# An antibody Fv against a Streptomyces acyl carrier protein

The starting design is an antibody Fv that leans on its CDR-H3 loop to engage the target, an acyl carrier protein from Streptomyces. All structures here are modelled, and every statement about binding is a prediction from those models, not a measurement.

Target: MSNAQVTGLEQQIQAVLVSAIADDLEVDPQTIDQDARFTDLGLDSAGLIAVSAQVSEELGHEVGTEEFFEHVSVTELARHLAGRTP

Starting design: VH: QVQLQQSGPELVRPGVSVKISCKGSGYSFAYLYLHWVKQSHAESLEWIGVILPGNGETNYNQKFKDKATMTVDISSSTAYLELARLTSEDSAIYYCARLALLTQSFGYWGQGTLVTVSS VL: DIVMTQTPKFLLVSAGDKVTITCKASQSISDELTWYQQKPGQSPKLLIYYASNRHTGVPDRFTGSGYGTDFTFTISTVQAEDLAVYFCQQFYSSTWTFGGGTKVEIK

The predicted pose of the binder on its target:
């Protein structure tokens, strides 16, 4: 078991994003390339809406589908969200 | 959907220990912090501490460091709270809770586990 | 530990009344304060985070304000379903602490 990491806010947001995407695509979360563009991961329009809704709920903050087009990967979006305060 | 399902009520005698559970589902259990909160009566909430399931890292409220032990079983996505050397002061409802992450506030709560310590 | 002093302990009000609850922190906590509602037999529910932000789905009649040590929670026109205990909680320090709670009853 790894003892390596203190999980920070950005990493927790990454985990939320990855879990939501993996659930929609019905794949193992470990297979999600966090640097790939969302469009290259295979999300369709309905999938993106579903992922946006789940992420918004878990974060307690609305993350609209437009955010996924402006910050086009898990890595980029998580960093953006971690830098945002209410 | 994020869900936190806790074990059922416990009726125990003073001096023994009890171990209660909280199963997390619908989210990445290993990577999100899980908290425990004690409610000894309707107007008394106390933070016990927090555990990061993925590596077992904990931070305890000093008040509870000799009373409570938080552990996890990653394979079952289940967290545990063990309470030692029970007294009547330990009779309470115990909650597990998770942040609604960007709010830094408990958006998700288990249903609570009633622990009753009786003579 | 940061002590959160919550007043009043109890309010008996009529539907339509304004409810005001205060929390005072024993030292500055910036805006790192949360308000919860707990209805009878239920787990606590998040209402206000970072002193003044309503959580998703929380009605507009619930508001929070404050910074530093003095915080206020208000129900502008209380409704029957608002019967609950209300708690403040700080998350500024490494040990999180709650206020003593305010029980709101409706006549």
């Amino acid at each position: 078991m790894s003892n390596a990491q203190v999980t920070g806010l950005e990493q927790q947001i990454q985990a939320v994003l990855v879990s939501a995407i993996a659930d929609d695509l019905e794949v193992d979360p470990q297979t999600i390339d966090q640097d790939a563009r969302f469009t290259d991961l295979g999300l369709d329009s309905a999938g993106l809406i579903a992922v946006s809704a789940q992420v918004s709920e878990e974060l307690g903050h609305e993350v609209g589908t437009e955010e996924f087009f402006e910050h086009v990967s898990v890595t980029e979006l998580a960093r953006h969200l971690a830098g945002r305060t209410p | 959907q994020v869900q936190l399902q806790q074990s059922g009520p416990e009726l125990v005698r003073p001096g023994v220990s009890v171990k209660i559970s909280c199963k997390g589902s619908g989210y990445s259990f290993a990577y999100l912090y899980l908290h425990w909160v004690k409610q000894s009566h309707a107007e008394s909430l106390e933070w016990i501490g927090v555990i990061l399931p993925g590596n077992g890292e904990t931070n305890y409220n000093q008040k509870f460091k000799d009373k409570a032990t938080m552990t996890v079983d990653i394979s079952s996505s289940t967290a545990y709270l063990e309470l030692a050397r029970l007294t009547s002061e330990d009779s309470a409802i115990y909650y597990c809770a998770r942040l609604a992450l960007l709010t830094q506030s408990f958006g998700y709560w288990g249903q609570g586990t009633l622990v009753t310590v009786s003579s | 530990d940061i002590v959160m002093t919550q007043t009043p302990k109890f309010l008996l009000v009529s539907a339509g009344d304004k409810v005001t609850i205060t929390c005072k922190a024993s030292q500055s906590i910036s805006d790192e304060l949360t308000w919860y509602q707990q209805k009878p037999g239920q787990s606590p529910k998040l209402l206000i985070y970072y002193a003044s932000n309503r959580h998703t789905g929380v009605p507009d009649r619930f508001t929070g304000s404050g910074y530093g040590t003095d915080f206020t929670f208000t129900i502008s026109t209380v409704q029957a379903e608002d019967l609950a205990v209300y708690f403040c909680q700080q998350f500024y320090s490494s040990t999180w602490t709650f206020g003593g709670g305010t029980k709101v009853e409706i006549k």

Numbering runs sequentially along each chain. Heavy L101 lies against target L9, Q12, I13 and L59, and heavy L102 against target L9, L59 and H61. Their backbones hydrogen-bond to target E58 and L59, respectively, while heavy R98 forms a salt bridge with target E58. In CDR-H1, heavy Y31 meets target A15, and heavy L32 and Y33 flank target Q12. Light Y49 and Y50 rest on target P86.

Each round mutates the baseline, the best design so far, and is judged against it.

## The heavy-chain loops and the light-chain edge

Round 1 tries heavy Y33S/light N53R, and predicted affinity is lower. Heavy 33 trades its packing against target Q12 for a backbone hydrogen bond, while the light-chain arginine reaches target P86. Heavy L102 also leaves target L9. The new contacts may not repay the lost ring.

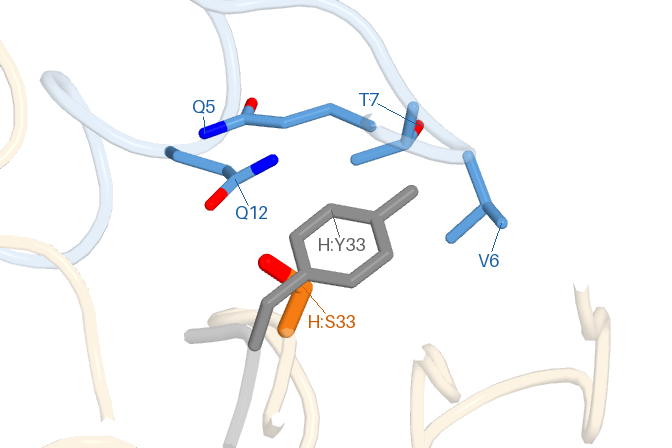
Heavy Y33S near target Q5 and Q12, with the old side chain gray, the new one orange and target residues blue. The close-ups each come from a single predicted structure, whose polar contacts are dashed; a bond that most other predictions lack is treated as absent in the text.

With heavy L102F/light H55Y in round 2, predicted binding is greatly reduced. The leucine sat among target L9, L59 and H61, and the histidine grazed target G60. The variant cannot be placed reliably, so neither mutation can be singled out.

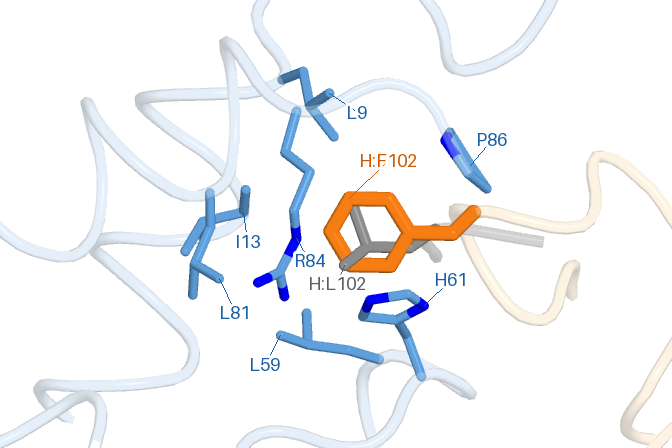
Heavy L102F among target L9, L59 and H61.

Heavy E57F/light N53I, in round 3, leaves predicted binding essentially unchanged. Heavy 57 in CDR-H2 stays clear of the target, and the isoleucine only brushes target P86, so little hydrophobic surface seems to be buried. The baseline stays.

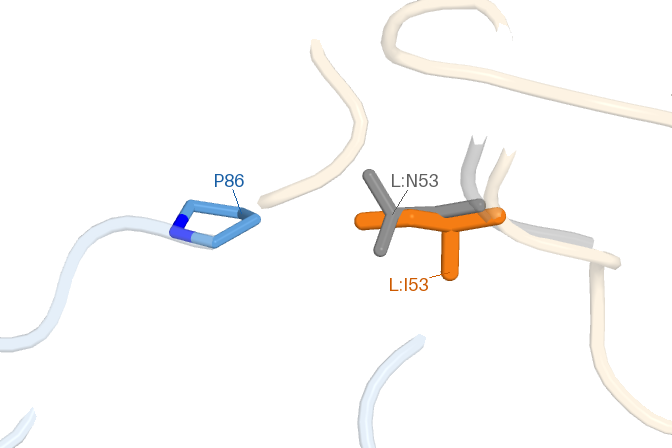
Light N53I beside target P86.

Round 4 brings heavy L99V/Y108N, and predicted affinity holds about level. The valine gives up a faint touch on target E58, and the asparagine, like the tyrosine, hydrogen-bonds to target E57. Heavy R98 loses its salt bridge, but heavy S28 gains hydrogen bonds to target S19 and E58, perhaps compensating. Neither mutation is kept.

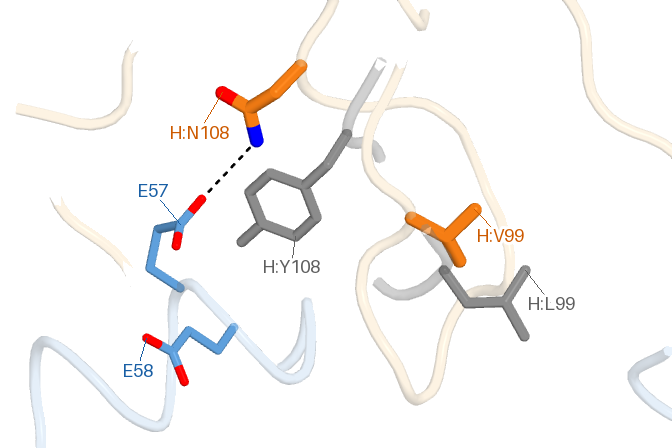
Heavy Y108N and L99V near target E57 and E58.

## Around target Q12 and E58

Round 5 tests heavy L32N/R98G, and predicted affinity is far lower. No trustworthy pose emerges. The pair removes both the leucine against target Q12 and the positive charge that met target E58, and either loss could matter.

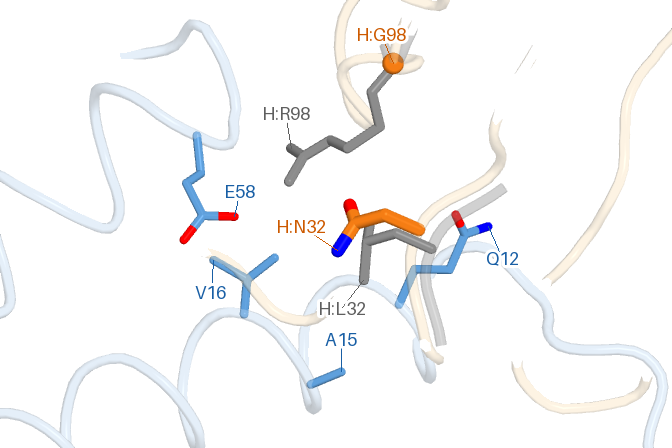
Heavy L32N and R98G laid onto the earlier pose, near target Q12 and E58.

For heavy L32K/Y33R in round 6, predicted binding is sharply reduced, with no dependable placement. Both original residues lay against target Q12. Long, charged side chains are costly to bury and probably suit this largely uncharged patch poorly.

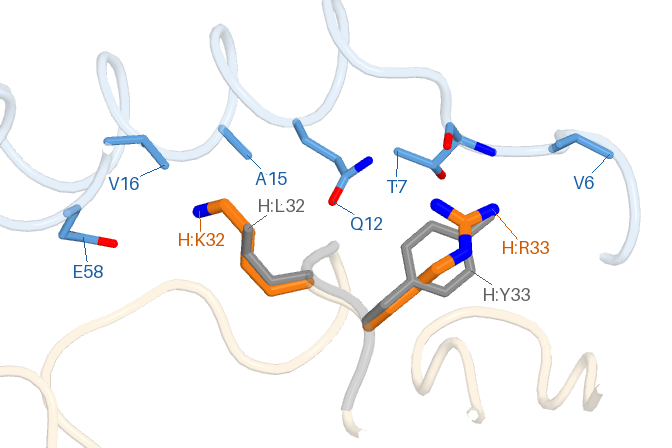
Heavy Y33R and L32K laid onto the earlier pose, near target Q12, A15 and V16.

Round 7 makes heavy Y33H/L52I, and predicted affinity falls. The histidine keeps contact with target Q12 and adds a backbone hydrogen bond, while heavy 52 remains out of reach. Heavy L101 loses its backbone bond to target E58, and heavy L102 slips off target L9. Tyrosine at heavy 33 may help seat the neighbouring loop, though no round changes it alone.

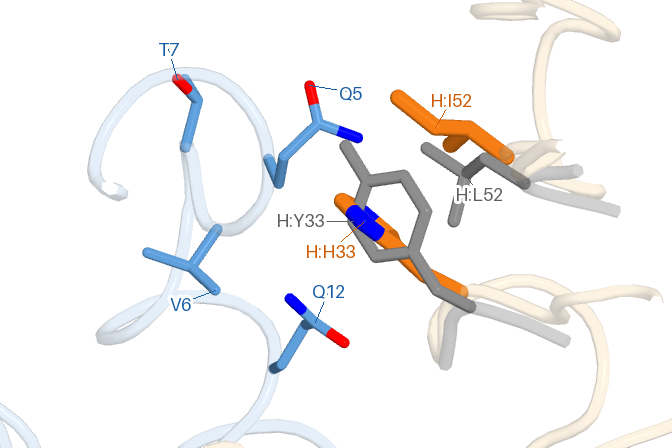
Heavy Y33H and L52I, with target Q5 and Q12.

After heavy L32V/A100H in round 8, predicted binding is much the same. The shorter valine only skims target Q12, whereas the histidine rests on target E58 and G60, which alanine hardly reached. Gain and loss may cancel, and the baseline stands.

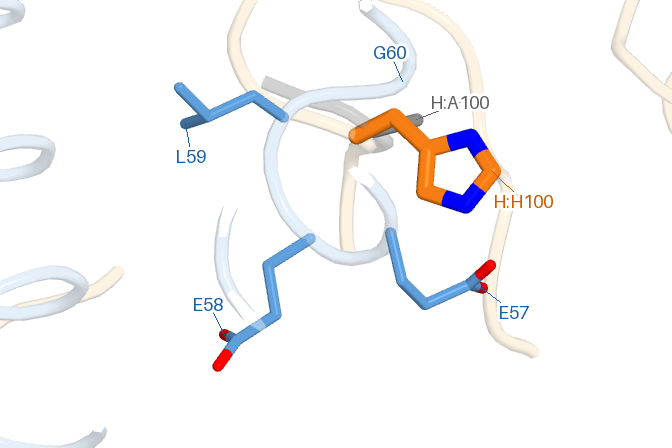
Heavy A100H beside target E57 through G60.

Round 9 introduces heavy Y27L/Y108K, and predicted affinity drops steeply. Heavy Y27 lightly touched target S19 and E58, and heavy Y108 hydrogen-bonded to the backbone of target E57. The variant has no reliable pose, and these modest contacts do not explain so large a drop.

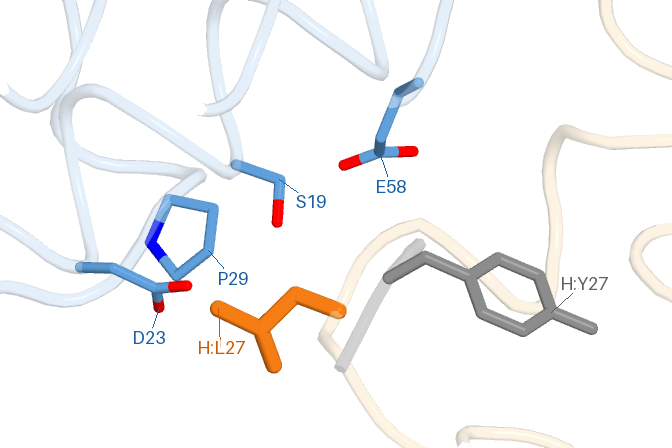
Heavy Y27L laid onto the earlier pose, near target S19 and E58.

## The target's N-terminus and CDR-H3

Round 10 tries heavy H35N/light S94D, and predicted affinity is higher. Neither original residue held a lasting contact. Now the asparagine hydrogen-bonds to target Q5, a natural pairing of amides, and light D94 in CDR-L3 bonds through its backbone to target M1 and N3. Heavy Y33 also reaches target A4. Securing the N-terminus plausibly explains the gain, and the pair enters the baseline.

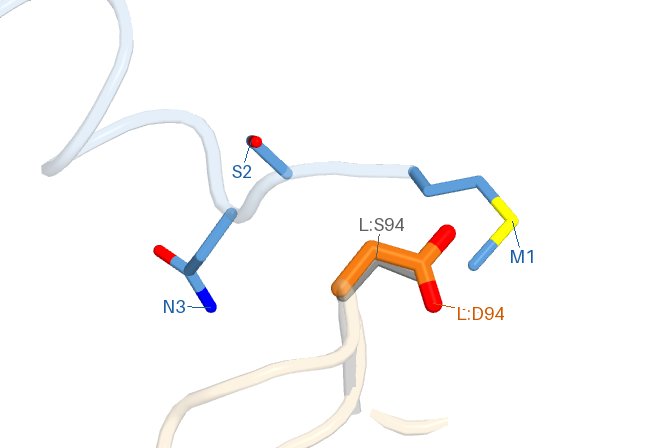
Light S94D beside target M1, S2 and N3, with the old binder laid onto the new pose.

With heavy L99P/L101Y in round 11, predicted binding is greatly reduced and the pose becomes uncertain. In the new baseline, heavy L99 contacts target Q5, and heavy L101 still occupies its mostly hydrophobic patch. Proline may distort the loop, or tyrosine may crowd the patch.

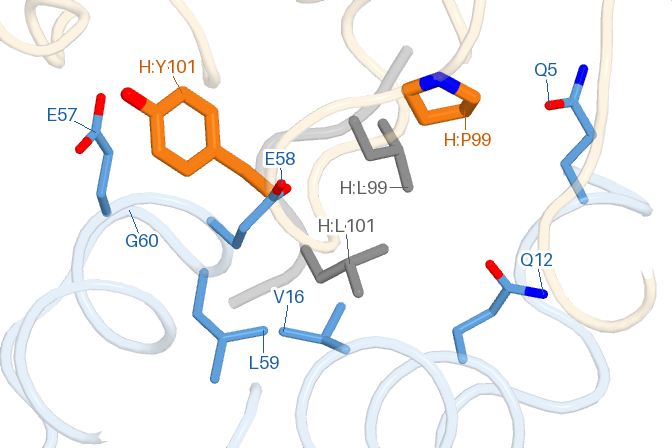
Heavy L101Y and L99P near target Q5, Q12 and L59.

Heavy T103I/light Y49F, in round 12, leaves predicted affinity roughly where it was. Heavy 103 shifts from target G60 to H61, and light 49, a framework residue, keeps only a glancing contact. Neither hydroxyl appears essential, and the baseline is retained.

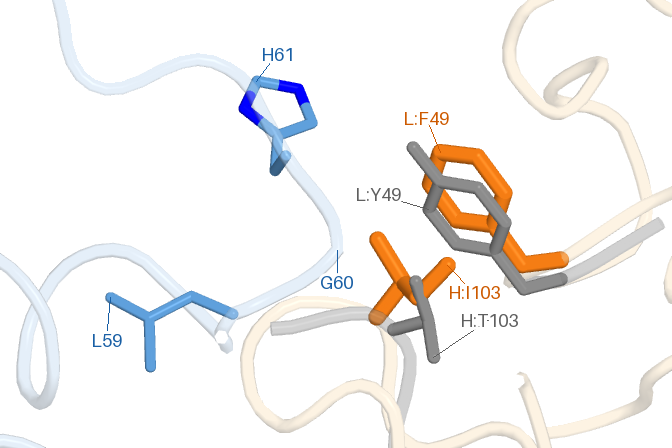
Heavy T103I and light Y49F near target G60 and H61.

Round 13 tests light D31I/W96T, and predicted binding is reduced. Light 31 makes no steady contact either way. The tryptophan covered target N3 and Q5, whereas threonine scarcely reaches N3, and heavy Y33 loses target A4. Removing the broad ring is the likelier cause.

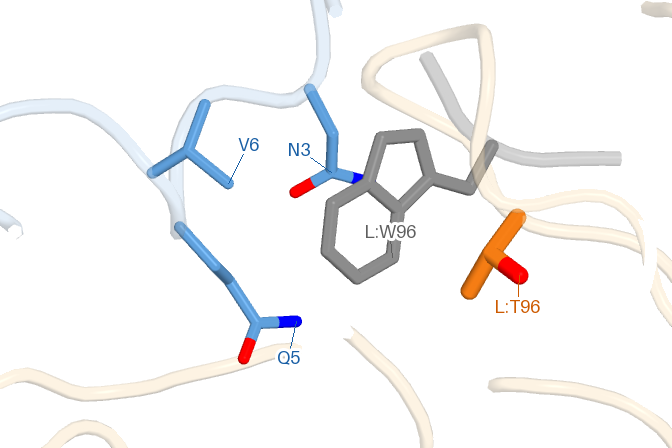
Light W96T near target N3, Q5 and V6.

For heavy L99N/Y108S in round 14, predicted affinity is much lower. The asparagine abandons target Q5, and the serine bonds to target E57 alone, where tyrosine reached the backbones of E57 and E58. The pose shifts, and heavy L32 leaves target Q12. Round 4 tolerated changes at both positions, so polarity at heavy 99, or its newer role beside target Q5, may matter.

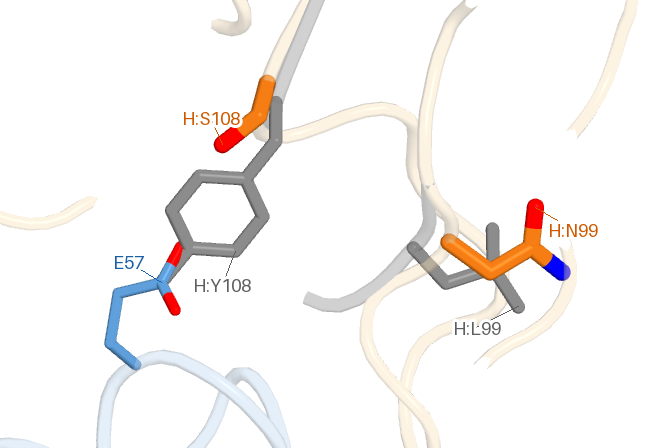
Heavy Y108S and L99N with target E57, the old binder laid onto the new pose.

## The rim and the loop at target G60

Round 15 brings heavy G54K/light D31E, and predicted binding is improved. The CDR-H2 lysine finds no steady partner, the longer CDR-L1 glutamate just grazes target T85, and heavy R98 adds packing against target E58. These small changes do not clearly explain the gain. Both mutations join the baseline.

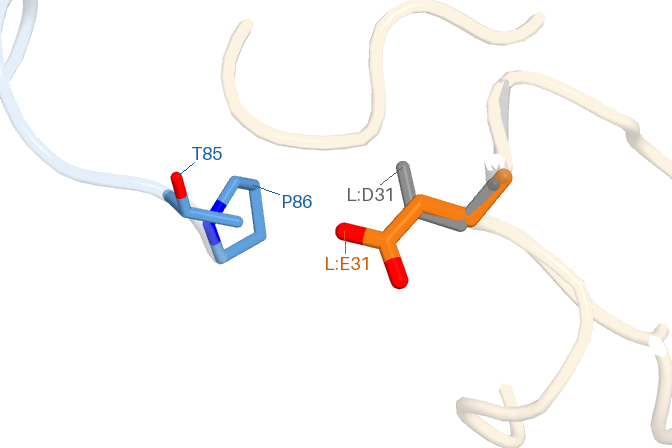
Light D31E near target T85 and P86.

After heavy L101G/light E31L in round 16, predicted affinity is far lower, and no convincing complex forms. Light E31 had only a marginal contact. Glycine strips away the side chain that met target L9, Q12, I13 and L59 and loosens the loop, making it the stronger suspect.

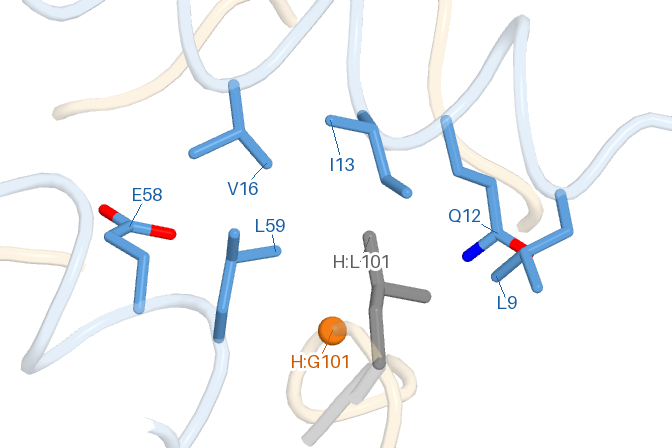
Heavy L101G near target L9, Q12, I13 and L59.

Round 17 makes heavy A100F/S105A, and predicted affinity rises. Phenylalanine spreads over target E57, E58 and G60, where alanine had only fleeting contact, while heavy 105 stays off the target. Heavy L101 leaves target L9 and switches its backbone bond from target L59 to E58. The ring's added coverage probably helps, although it is not tested alone. Both mutations pass into the baseline.

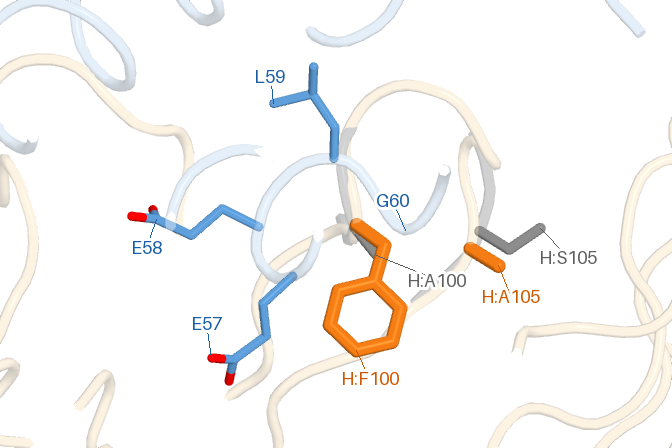
Heavy A100F and S105A, with target E57 through G60.

With heavy L102Y/light N53Y in round 18, predicted binding is reduced. Heavy Y102 keeps the leucine's contacts, reaches target P86 and hydrogen-bonds to target R84 and T85. Light Y53 also settles against target P86. These richer contacts do not explain the decline, though pinning a flexible tail could carry a cost. The baseline stays.

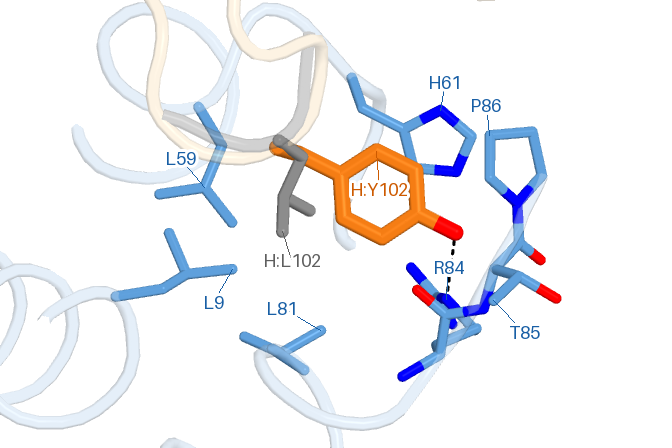
Heavy L102Y among target L59, H61 and R84 through P86.

## The whole interface

The best design is the round 17 baseline, carrying heavy H35N/G54K/A100F/S105A and light D31E/S94D. Its predicted affinity is far higher than the starting design's, and its interface is modelled with confidence.

Final design: VH: QVQLQQSGPELVRPGVSVKISCKGSGYSFAYLYLNWVKQSHAESLEWIGVILPKNGETNYNQKFKDKATMTVDISSSTAYLELARLTSEDSAIYYCARLFLLTQAFGYWGQGTLVTVSS VL: DIVMTQTPKFLLVSAGDKVTITCKASQSISEELTWYQQKPGQSPKLLIYYASNRHTGVPDRFTGSGYGTDFTFTISTVQAEDLAVYFCQQFYSDTWTFGGGTKVEIK

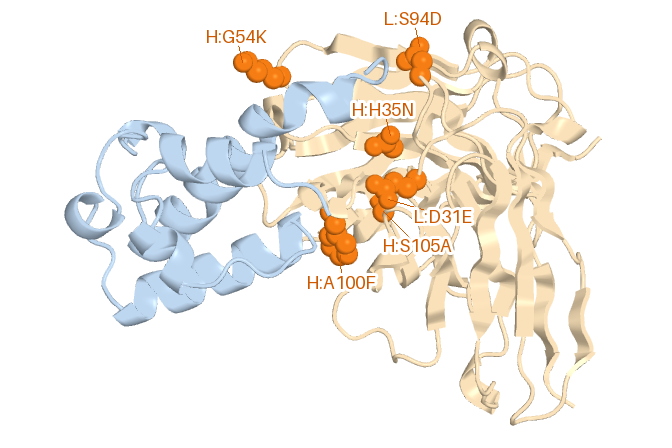
The final complex, with the target pale blue, the binder pale orange and the mutated side chains as orange spheres.

The predictions favor a hydrophobic CDR-H3 core: leucine at heavy 101 against target Q12, I13 and L59, leucine at heavy 102 against target L59 and H61, and backbone hydrogen bonds to target E58 and L59. Beside it, they favor phenylalanine at heavy 100 and arginine at heavy 98 to pair with target E58.

Around target Q12, they favor a nonpolar heavy 32 and tyrosine at heavy 33. At the target's N-terminus, they favor heavy N35 and L99 against Q5, with light D94 and W96 beside N3.

Because mutations came in pairs, the warnings are inferences. The predictions argue against charges at heavy 32 and 33, glycine at heavy 98 or 101, proline or asparagine at heavy 99, aromatic rings at heavy 101 or 102, and a small residue at light 96. Extra contact with the target's C-terminal tail does not by itself promise better predicted binding.